Side-chain changes in a minibinder against Helicobacter pylori GTP cyclohydrolase-2

The target is GTP cyclohydrolase-2 from Helicobacter pylori.

Target sequence: MKRLEVSNQAKLPTQFGEFYIQCFREKGSNGSKDHLVVFTPNFSQNPLVRLHSECLTGDALGSQKCDCGGALQMALERISKEGGLVIYLRQEGRGIGLFNKVNAYALQDKGYDTIQANEMIGFKDDERDYSVAGEILEYYRIKKMRLLTNNPKKIAALEKYAEVTRESLIVCANEHNQGYLEVKKLKMGHLL

Starting binder sequence: YSREMIRSFLIQEALFHMYGHDKALKNGKREELKRIFVKEAKEQFKKNFPGLEISDEKLEKIFDEFEKAYRKMPRIKIKEYFENQ

Backbone model:
């Protein structure tokens, strides 16, 4: 059982709405990680929840190489209106960290794919550990939630801790992200 | 609502179901997965595009066409799409 140190709650007005924040400190072998929960007051017993892994370039700088920033913004907008929380996990680069993420991007600029780039810097993709999210859900006594996600793995991960109903999240991709480009090659135009 | 938003939504829903139930596609449970897709995609469509409707027949056609395209996608590209979330 992981023990999280929990901060006091503080108000956070944003361009997306009025929230509270609370920090959950996780101790690990390589120091601590300070995860953040952004929530509306008085959310229901079946709140809207977004599980978001840190992506500094997307979240803070508006990177178009991924959907991270757009997904976060859409989640904050919906949660502000419908009530709920964002669980913001400090899992930059799927756990490899920002420094290694930037080096991997530099290799991708030279034409390597994501797997090649990660291998060249000495890392393999590992499954992210979402057990911290489970402890956060328990802290708020959330037994049932509407999870904003398009990723079946996030649903499977959180079903260990609560009843999950999926809420679809619309994120318009752009020409710079690899996932969008590969999906766009699918011939869907005549069906719409 | 723009056509691009609707197209992005339908692609996202199809990928979600194909990727989440890849074993069912391979084990001959295709028709069961198709029924689940039509029901769940229609529910999500109504939530995301209030005032618009999409028929079961159109969703069935989308499933059939997307399954053909999905089988041709390299697995690494599918994985990259989801791991950027």
């Amino acid at each position: 059982m992981k023990r999280l140190e929990v901060s006091n709650q503080a108000k956070l007005p944003t361009q997306f709405g009025e929230f509270y924040i609370q920090c959950f400190r996780e101790k690990g072998s390589n120091g601590s990680k300070d995860h953040l929960v952004v929530f509306t007051p008085n959310f229901s017993q079946n709140p809207l929840v977004r599980l978001h892994s840190e992506c500094l370039t997307g979240d803070a700088l508006g990177s178009q190489k991924c959907d991270c920033g757009g997904a976060l913004q859409m989640a904050l907008e919906r949660i502000s209106k419908e009530g709920g929380l964002v669980i913001y996990l400090r899992q930059e680069g799927r756990g490899i960290g920002l420094f290694n993420k930037v080096n991997a991007y530099a290799l991708q600029d030279k034409g390597y794919d994501t797997i090649q780039a990660n291998e060249m810097i000495g890392f393999k993709d590992d499954e992210r550990d979402y057990s911290v999210a489970g402890e956060i859900l328990e802290y708020y006594r959330i037994k049932k939630m509407r999870l904003l996600t398009n990723n079946p793995k996030k649903i499977a991960a959180l079903e260990k801790y609560a009843e999950v109903t999926r809420e679809s999240l619309i994120v318009c991709a752009n020409e710079h992200n690899q996932g969008y480009l590969e999906v766009k090659k699918l011939k869907m135009g005549h069906l719409l | 609502y723009s056509r691009e938003m609707i197209r992005s939504f339908l692609i996202q829903e199809a990928l979600f179901h194909m990727y989440g139930h890849d074993k069912a596609l391979k084990n001959g449970k295709r028709e069961e997965l198709k029924r689940i897709f039509v029901k769940e995609a229609k529910e999500q469509f109504k939530k995301n595009f209030p005032g618009l409707e999409i028929s079961d027949e159109k969703l069935e056609k989308i499933f059939d066409e997307f399954e053909k395209a999905y089988r041709k996608m390299p697995r690494i590209k599918i994985k990259e799409y989801f791991e950027n979330q």

Every structure and binding outcome described here is a computed prediction, and none has been measured.

The first design applies p.Gln12Asn and p.Glu80Ile to the starting binder, and the pair is expected to help. In the binder's fifth helix, Glu80 sits near target Asp113, while Ile80 rests against target Ile115, plausibly trading charge repulsion for a hydrophobic contact. In the first helix, the shorter Asn12 stays against target Asn150 but loses the hydrogen bonds to the backbone of Leu169 and Val171. Neither change is tested alone, and together they form the working design.

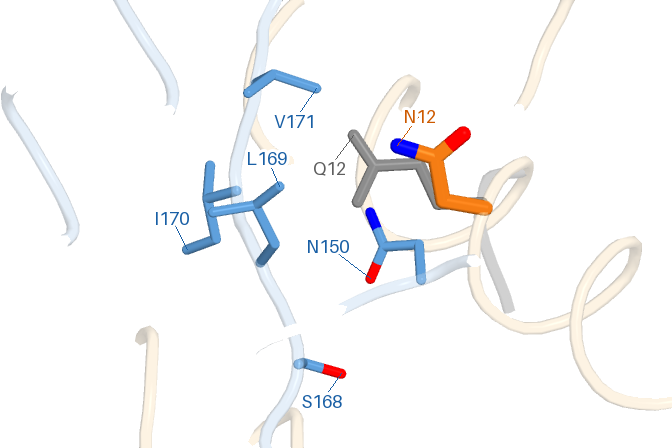
The p.Gln12Asn change is shown near target Asn150, Leu169 and Val171, with the old side chain gray, the new one orange and target residues blue. Dashes in these pictures mark polar contacts in a single prediction; only those that persist from model to model count as bonds in the text.

Combining p.Lys42Arg, p.Asn48Ile and p.Lys77Met is predicted to be harmful. Binder position 42 has no lasting target contact either way. Ile48 loses the asparagine's contact with target Ile170, and Met77 gives up a salt bridge with target Glu182 to lie against Tyr105. The binder also shifts on the target, so no single loss can be blamed. The working design stands.

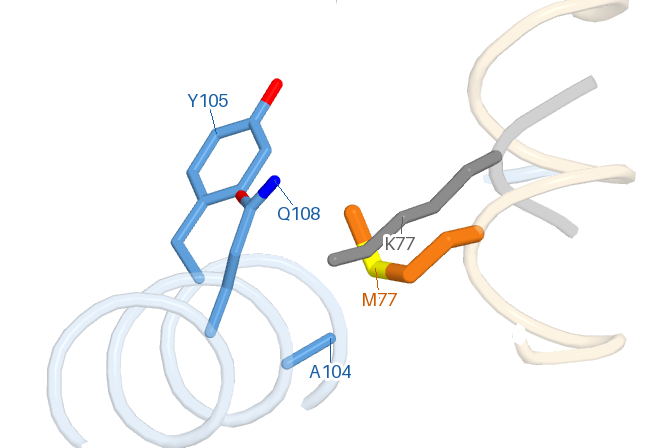
The p.Lys77Met change is shown near target Ala104, Tyr105 and Gln108, with the old binder overlaid on the new pose.

On its own, p.Ile62Ala is predicted to be harmless, with no gain. This position in the binder's fourth helix touches target Leu191 as either isoleucine or alanine, which suggests that the contact does not need a large side chain. The working design keeps Ile62.

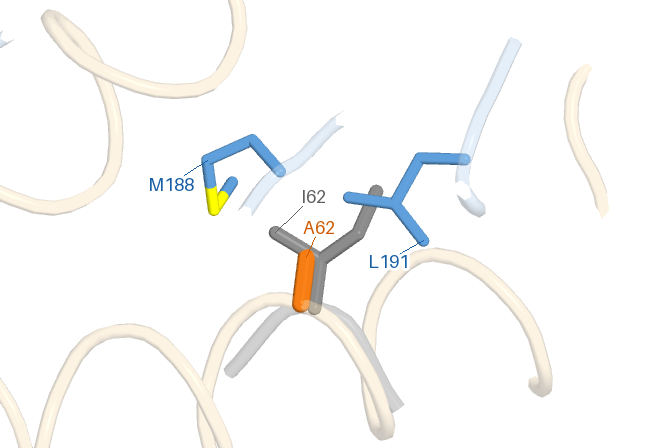
The p.Ile62Ala change appears beside target Met188 and Leu191.

The change p.Gly20Ala is expected to help slightly. Binder Gly20 only grazes target Pro152, whereas alanine settles against it. The added methyl group probably fills a small space by the proline ring, and alanine also favors a helix more than glycine does. Although binder Phe82 loses its own contact with that proline, Ala20 joins the working design.

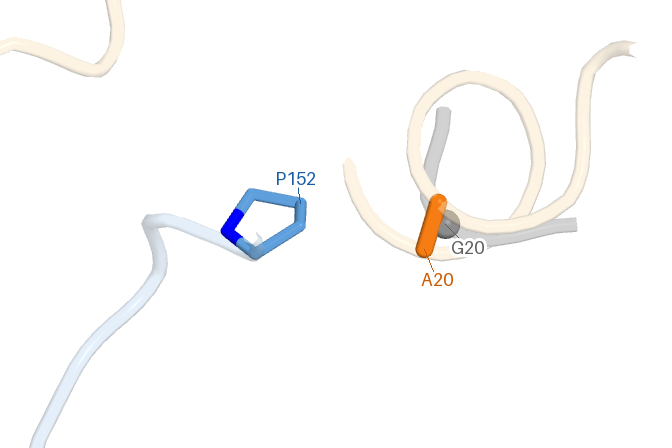
The p.Gly20Ala change is shown next to target Pro152.

A design with p.Glu13Asn, p.Phe16Tyr and p.Asn84Arg is predicted to make no real difference. Binder Asn13 replaces the salt bridge to target Arg166 with a hydrogen bond, and Tyr16 keeps the phenylalanine's partners. Binder Arg84 adds hydrogen bonds to the backbone of target Ser53 and Glu54 but approaches the positively charged Lys101 and Arg128. Gains and costs may cancel, and none of the changes is kept.

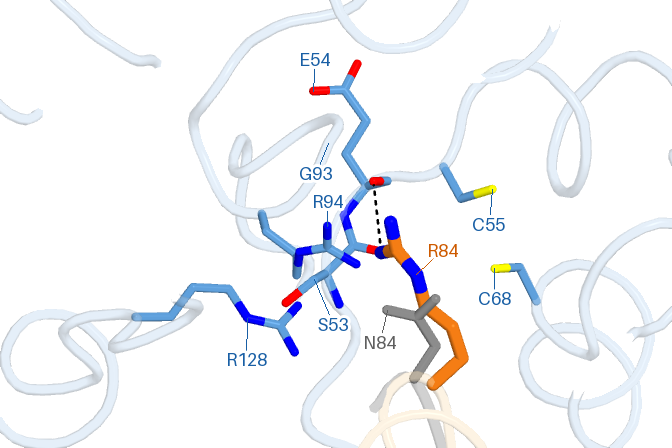
The p.Asn84Arg change is drawn among target Ser53, Glu54, Cys68 and Arg128.

Together, p.Ile62Val, p.Phe66Ile and p.Lys79Glu are predicted to be slightly helpful. The smaller binder residues at 62 and 66 draw back from target Leu191, Leu186 and Met188. Reversing the charge at binder position 79 moves its salt bridge from target Asp125 to Lys153, while leaving the new carboxylate near Asp125. Lys153 may be the better partner, but these mixed contacts do not clearly explain the gain. All three changes enter the working design.

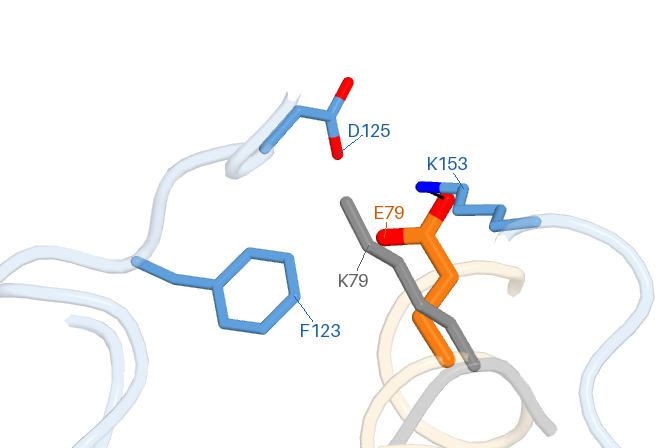
The p.Lys79Glu change is shown with target Phe123, Asp125 and Lys153.

Pairing p.Ser8Ala with p.Gln85Asn is expected to hurt, though with some doubt. Binder position 8 is only in light contact either way. At the binder's C-terminus, Asn85 retains the bonds from its backbone to target Arg50, Thr149 and Asn150, but loses the hydrogen bond to Asp67 and the contact with Val171. The shorter amide may lack the necessary reach. Both changes are set aside.

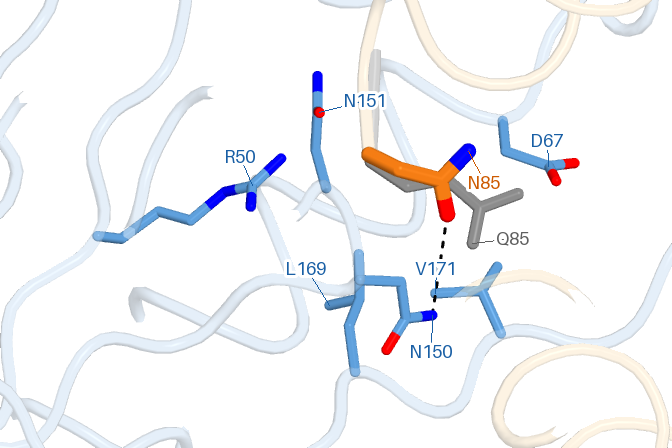
The p.Gln85Asn change appears among target Arg50, Asp67, Asn150 and Val171.

With p.Lys58Val, the predicted effect is neutral. Binder Lys58 lies against the target's last residue, Leu192, and hydrogen bonds to its backbone; valine touches neighboring Leu191 instead. Either that bond is worth little or the new hydrophobic contact makes up for it. The working design retains lysine.

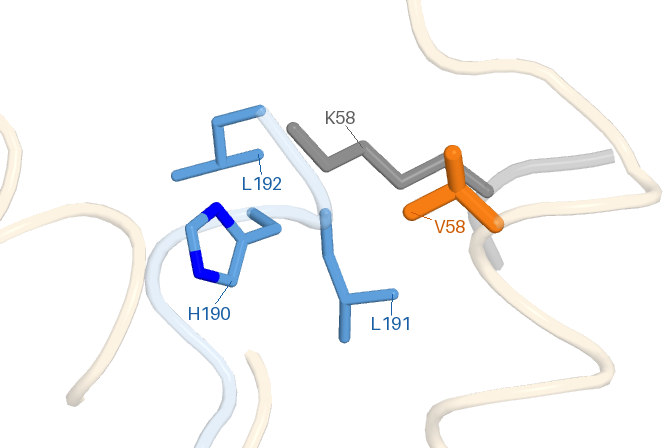
The p.Lys58Val change is shown beside target His190, Leu191 and Leu192.

The changes p.Gln44Ala and p.Pro74Tyr are predicted to be harmless but bring no benefit. In the binder's third helix, Ala44 cannot make the glutamine's hydrogen bonds to target Arg166 and Ser168. In a binder loop, Tyr74 loses the proline's contact with target Ile115, which binder Ile80 picks up. The lost contacts seem dispensable or replaceable, and the working design is unchanged.

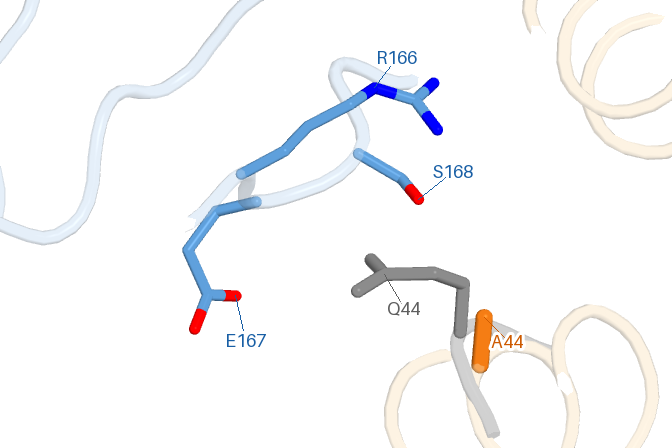
The p.Gln44Ala change is drawn alongside target Arg166, Glu167 and Ser168.

Introducing p.Arg7Gln and p.Ser8His is expected to hurt slightly. Binder Arg7 lies against target Met188 and Leu192, whereas Gln7 hydrogen bonds to the backbone of target Gly189 and Leu191. Binder His8 adds a bond to the backbone of target Val171. New polar bonds compete with water and may not repay the lost packing, which includes binder Met5 against target Cys172. Neither change is adopted.

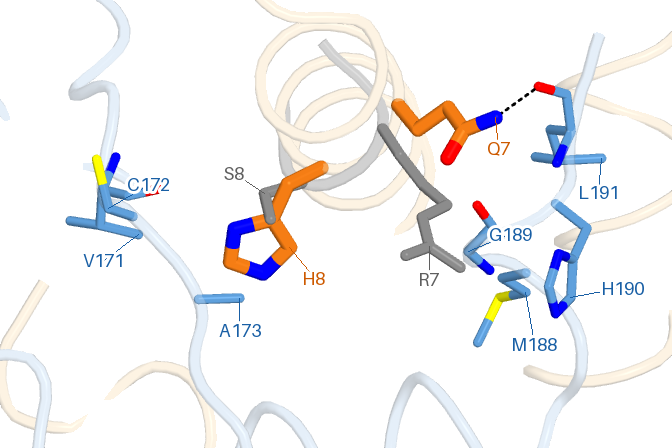
The p.Arg7Gln and p.Ser8His changes are shown with target Val171, Ala173, Met188, Gly189 and Leu191.

A design carrying p.Asn12Gln and p.Asn84Arg is expected neither to help nor to hurt. Restoring binder Gln12 restores its hydrogen bonds to the backbone of target Leu169 and Val171, while binder Arg84 keeps the asparagine's contacts and adds target Cys66. The level result hints that position 80 matters more than 12 in the first design, although Arg84 clouds the comparison. The working design keeps both asparagines.

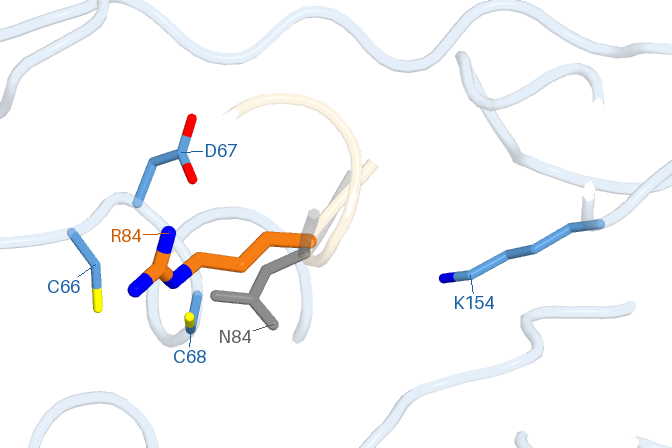
The p.Asn84Arg change appears near target Cys66, Asp67, Cys68 and Lys154.

Taken alone, p.Phe16Tyr is predicted to be harmless, without improving anything. Either ring on the binder rests against target Asn150, Pro152, Ile155 and Arg166. The shared aromatic surface appears to do the work, with the hydroxyl merely tolerated. Phe16 stays.

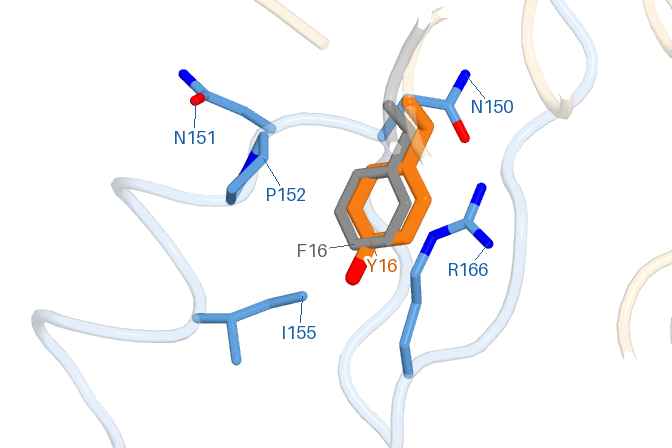
The p.Phe16Tyr change is shown against target Asn150, Pro152, Ile155 and Arg166.

The combination of p.Gln44Tyr and p.Phe82Gln is predicted to be harmful. Binder Tyr44 keeps a hydrogen bond to the backbone of target Arg166 but loses Ser168. Binder Gln82 still bonds to target Asn151 through its backbone, yet lacks the ring that covers Asn150 and Asn151. Since alanine is tolerated at 44 in an earlier design, losing this ring is the likelier cause, though a cost from the bulky tyrosine remains possible. The pair is dropped.

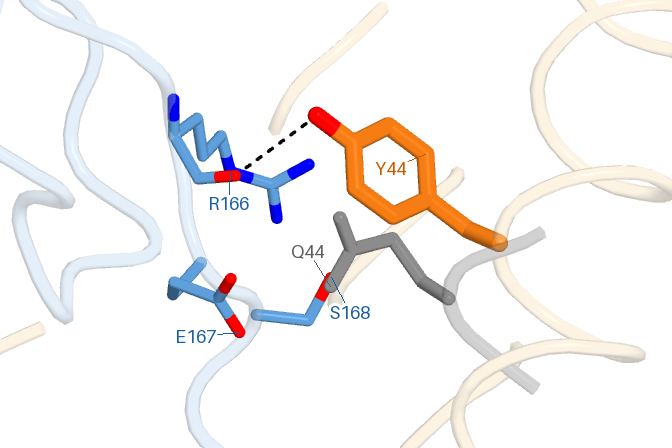
The p.Gln44Tyr change is drawn beside target Arg166, Glu167 and Ser168.

For p.Ala20Leu, little effect is expected either way. Despite its size, binder Leu20 makes only glancing contact with target Pro152, where alanine sits closely, and contacts elsewhere are both gained and lost. Bulk beyond a methyl group seems to add nothing here, so the working design keeps Ala20.

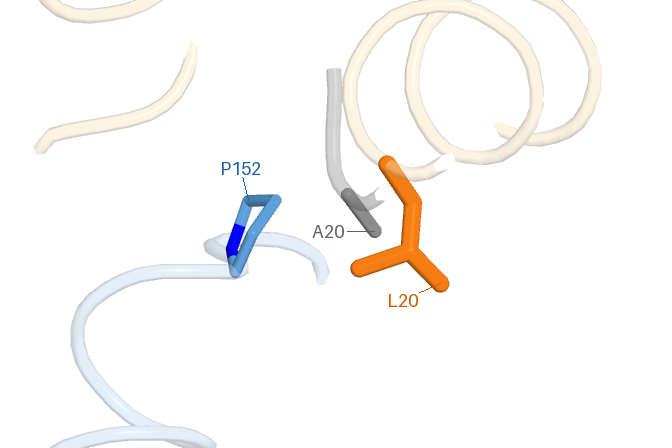
The p.Ala20Leu change is shown next to target Pro152.

Making p.Pro74Phe and p.Glu79Gln together is predicted to be slightly harmful. Binder Phe74 loses contact with target Ile115, as tyrosine does in an earlier, neutral design. Binder Gln79 still touches target Lys153 but cannot form a salt bridge. This suggests that the charge pair is useful despite nearby target Asp125, although the change is not isolated. The working design remains as it is.

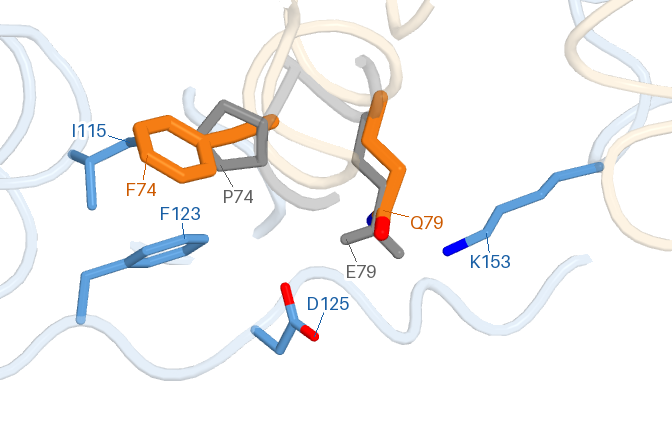
The p.Glu79Gln and p.Pro74Phe changes appear with target Ile115, Phe123, Asp125 and Lys153.

The pair p.Met5Gln and p.Lys77Met is expected to help slightly. Binder position 5 moves from target Cys172 to Ile170, which binder Phe9 now also touches. Binder Met77 leaves target Ile115 and the Glu182 salt bridge for Ala104 and Gln108, a helical surface that may suit a flexible, uncharged side chain. Met77 also occurs in an earlier design predicted to be harmful, so its value may depend on its surroundings. Both changes pass into the working design.

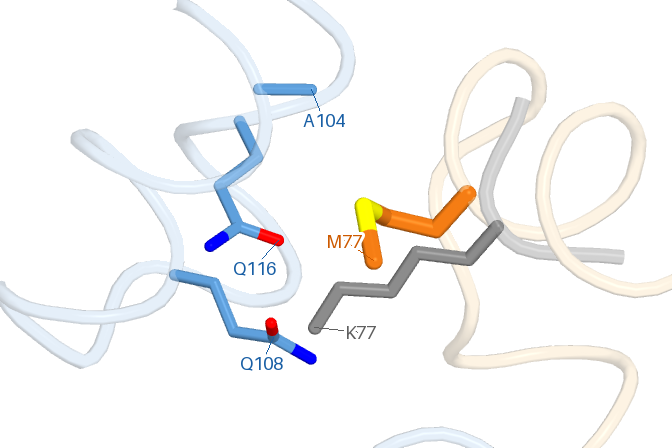
The p.Lys77Met change is shown near target Ala104, Gln108 and Gln116, with the old binder overlaid on the new pose.

A design with p.Arg7Phe, p.Ile11Val and p.Glu83Tyr is predicted to be neutral overall. Binder Phe7 leaves target Leu192 and lies across Tyr180, Val183, Lys184 and Met188, while binder Val11 keeps target Val183 but loses Met188. Binder Tyr83 trades salt bridges with target Lys101 and Arg128 for hydrogen bonds to Arg128 and the backbone of Arg94 and Gly95. The binder shifts, apparently into a comparable arrangement, and the changes are not retained.

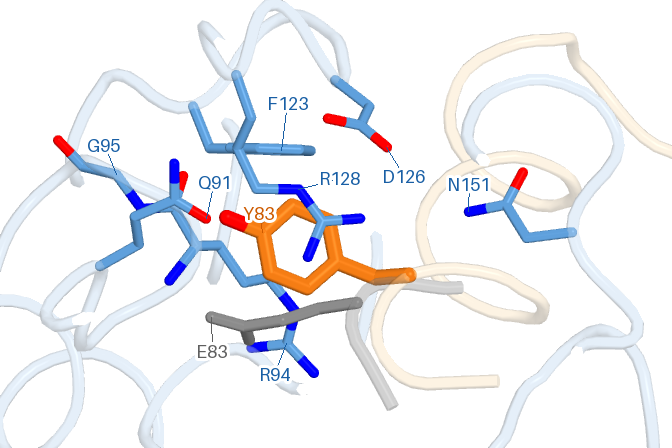
The p.Glu83Tyr change is drawn among target Arg94, Gly95, Asp126 and Arg128.

Combining p.Phe16Asp with p.Lys58Tyr is expected to hurt greatly. The binder can no longer be placed reliably, so its new contacts are unknown. In the working design, binder Phe16 covers target Asn150, Asn151, Pro152, Ile155 and Arg166, whereas binder Lys58 only skims the target's end and earlier tolerates valine. Putting a small, charged aspartate on a partly nonpolar patch is therefore the likelier cause, though Tyr58 may contribute. Neither change is kept.

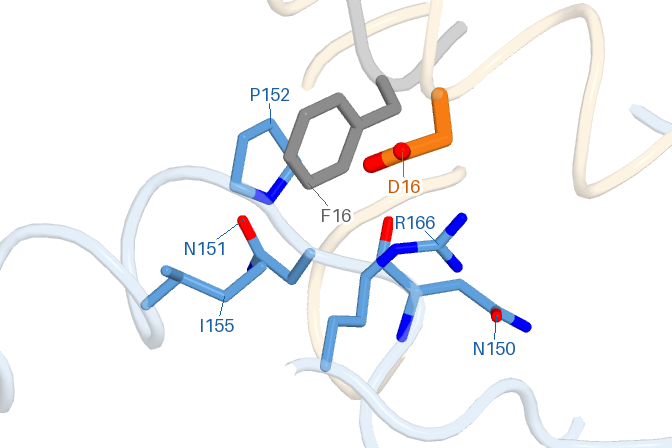
The p.Phe16Asp change is shown with target Asn150, Pro152, Ile155 and Arg166.

The best design overall is the working design carrying p.Met5Gln, p.Gln12Asn, p.Gly20Ala, p.Ile62Val, p.Phe66Ile, p.Lys77Met, p.Lys79Glu and p.Glu80Ile. It is predicted to bind far better than the starting binder, and its interface is modelled with confidence.

Final binder sequence: YSREQIRSFLINEALFHMYAHDKALKNGKREELKRIFVKEAKEQFKKNFPGLEISDEKLEKVFDEIEKAYRKMPRIMIEIYFENQ

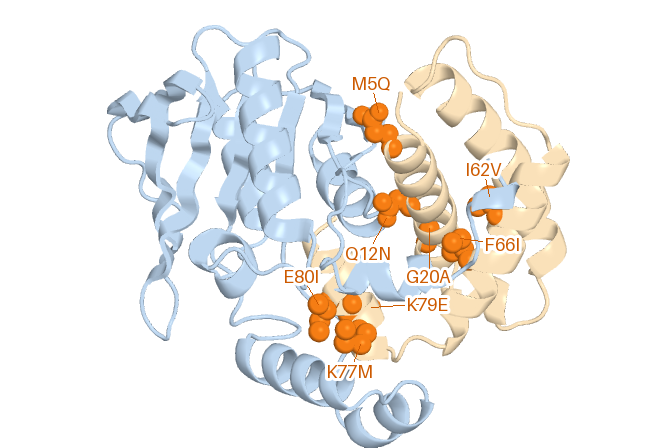
The whole final complex is shown with the target pale blue, the binder pale orange and the side chains that differ from the start as orange spheres.

The predictions favor a binder that holds this target mainly through its first and fifth helices and its C-terminus. Around the target's Asn150 to Ile155 segment, they favor phenylalanine or tyrosine at binder position 16, alanine over glycine at 20, and probably phenylalanine at 82 and a glutamate at 79 to pair with target Lys153. Hydrophobic binder residues at 76, 77 and 80 meet the target surface from Ile96 to Gln108. Binder Glu83 pairs with target Lys101 and Arg128, though tyrosine appears workable there, and glutamine at 85 seems to have the length needed to reach target Asp67. Binder Gln5, Phe9 and Asn48 gather around target Ile170, while binder Arg7 and Ile11 supply packing surface against target Met188.

Binder positions 58 and 62 accept smaller side chains in these models, as 44 appears to, and extra hydrogen bonds do not reliably improve predicted binding. The predictions argue most strongly against a small, charged residue at 16, and more tentatively against removing the ring at 82, replacing Asn48 with isoleucine, neutralizing Glu79 or shortening Gln85. Each of those cautions is inferred from a design with more than one change.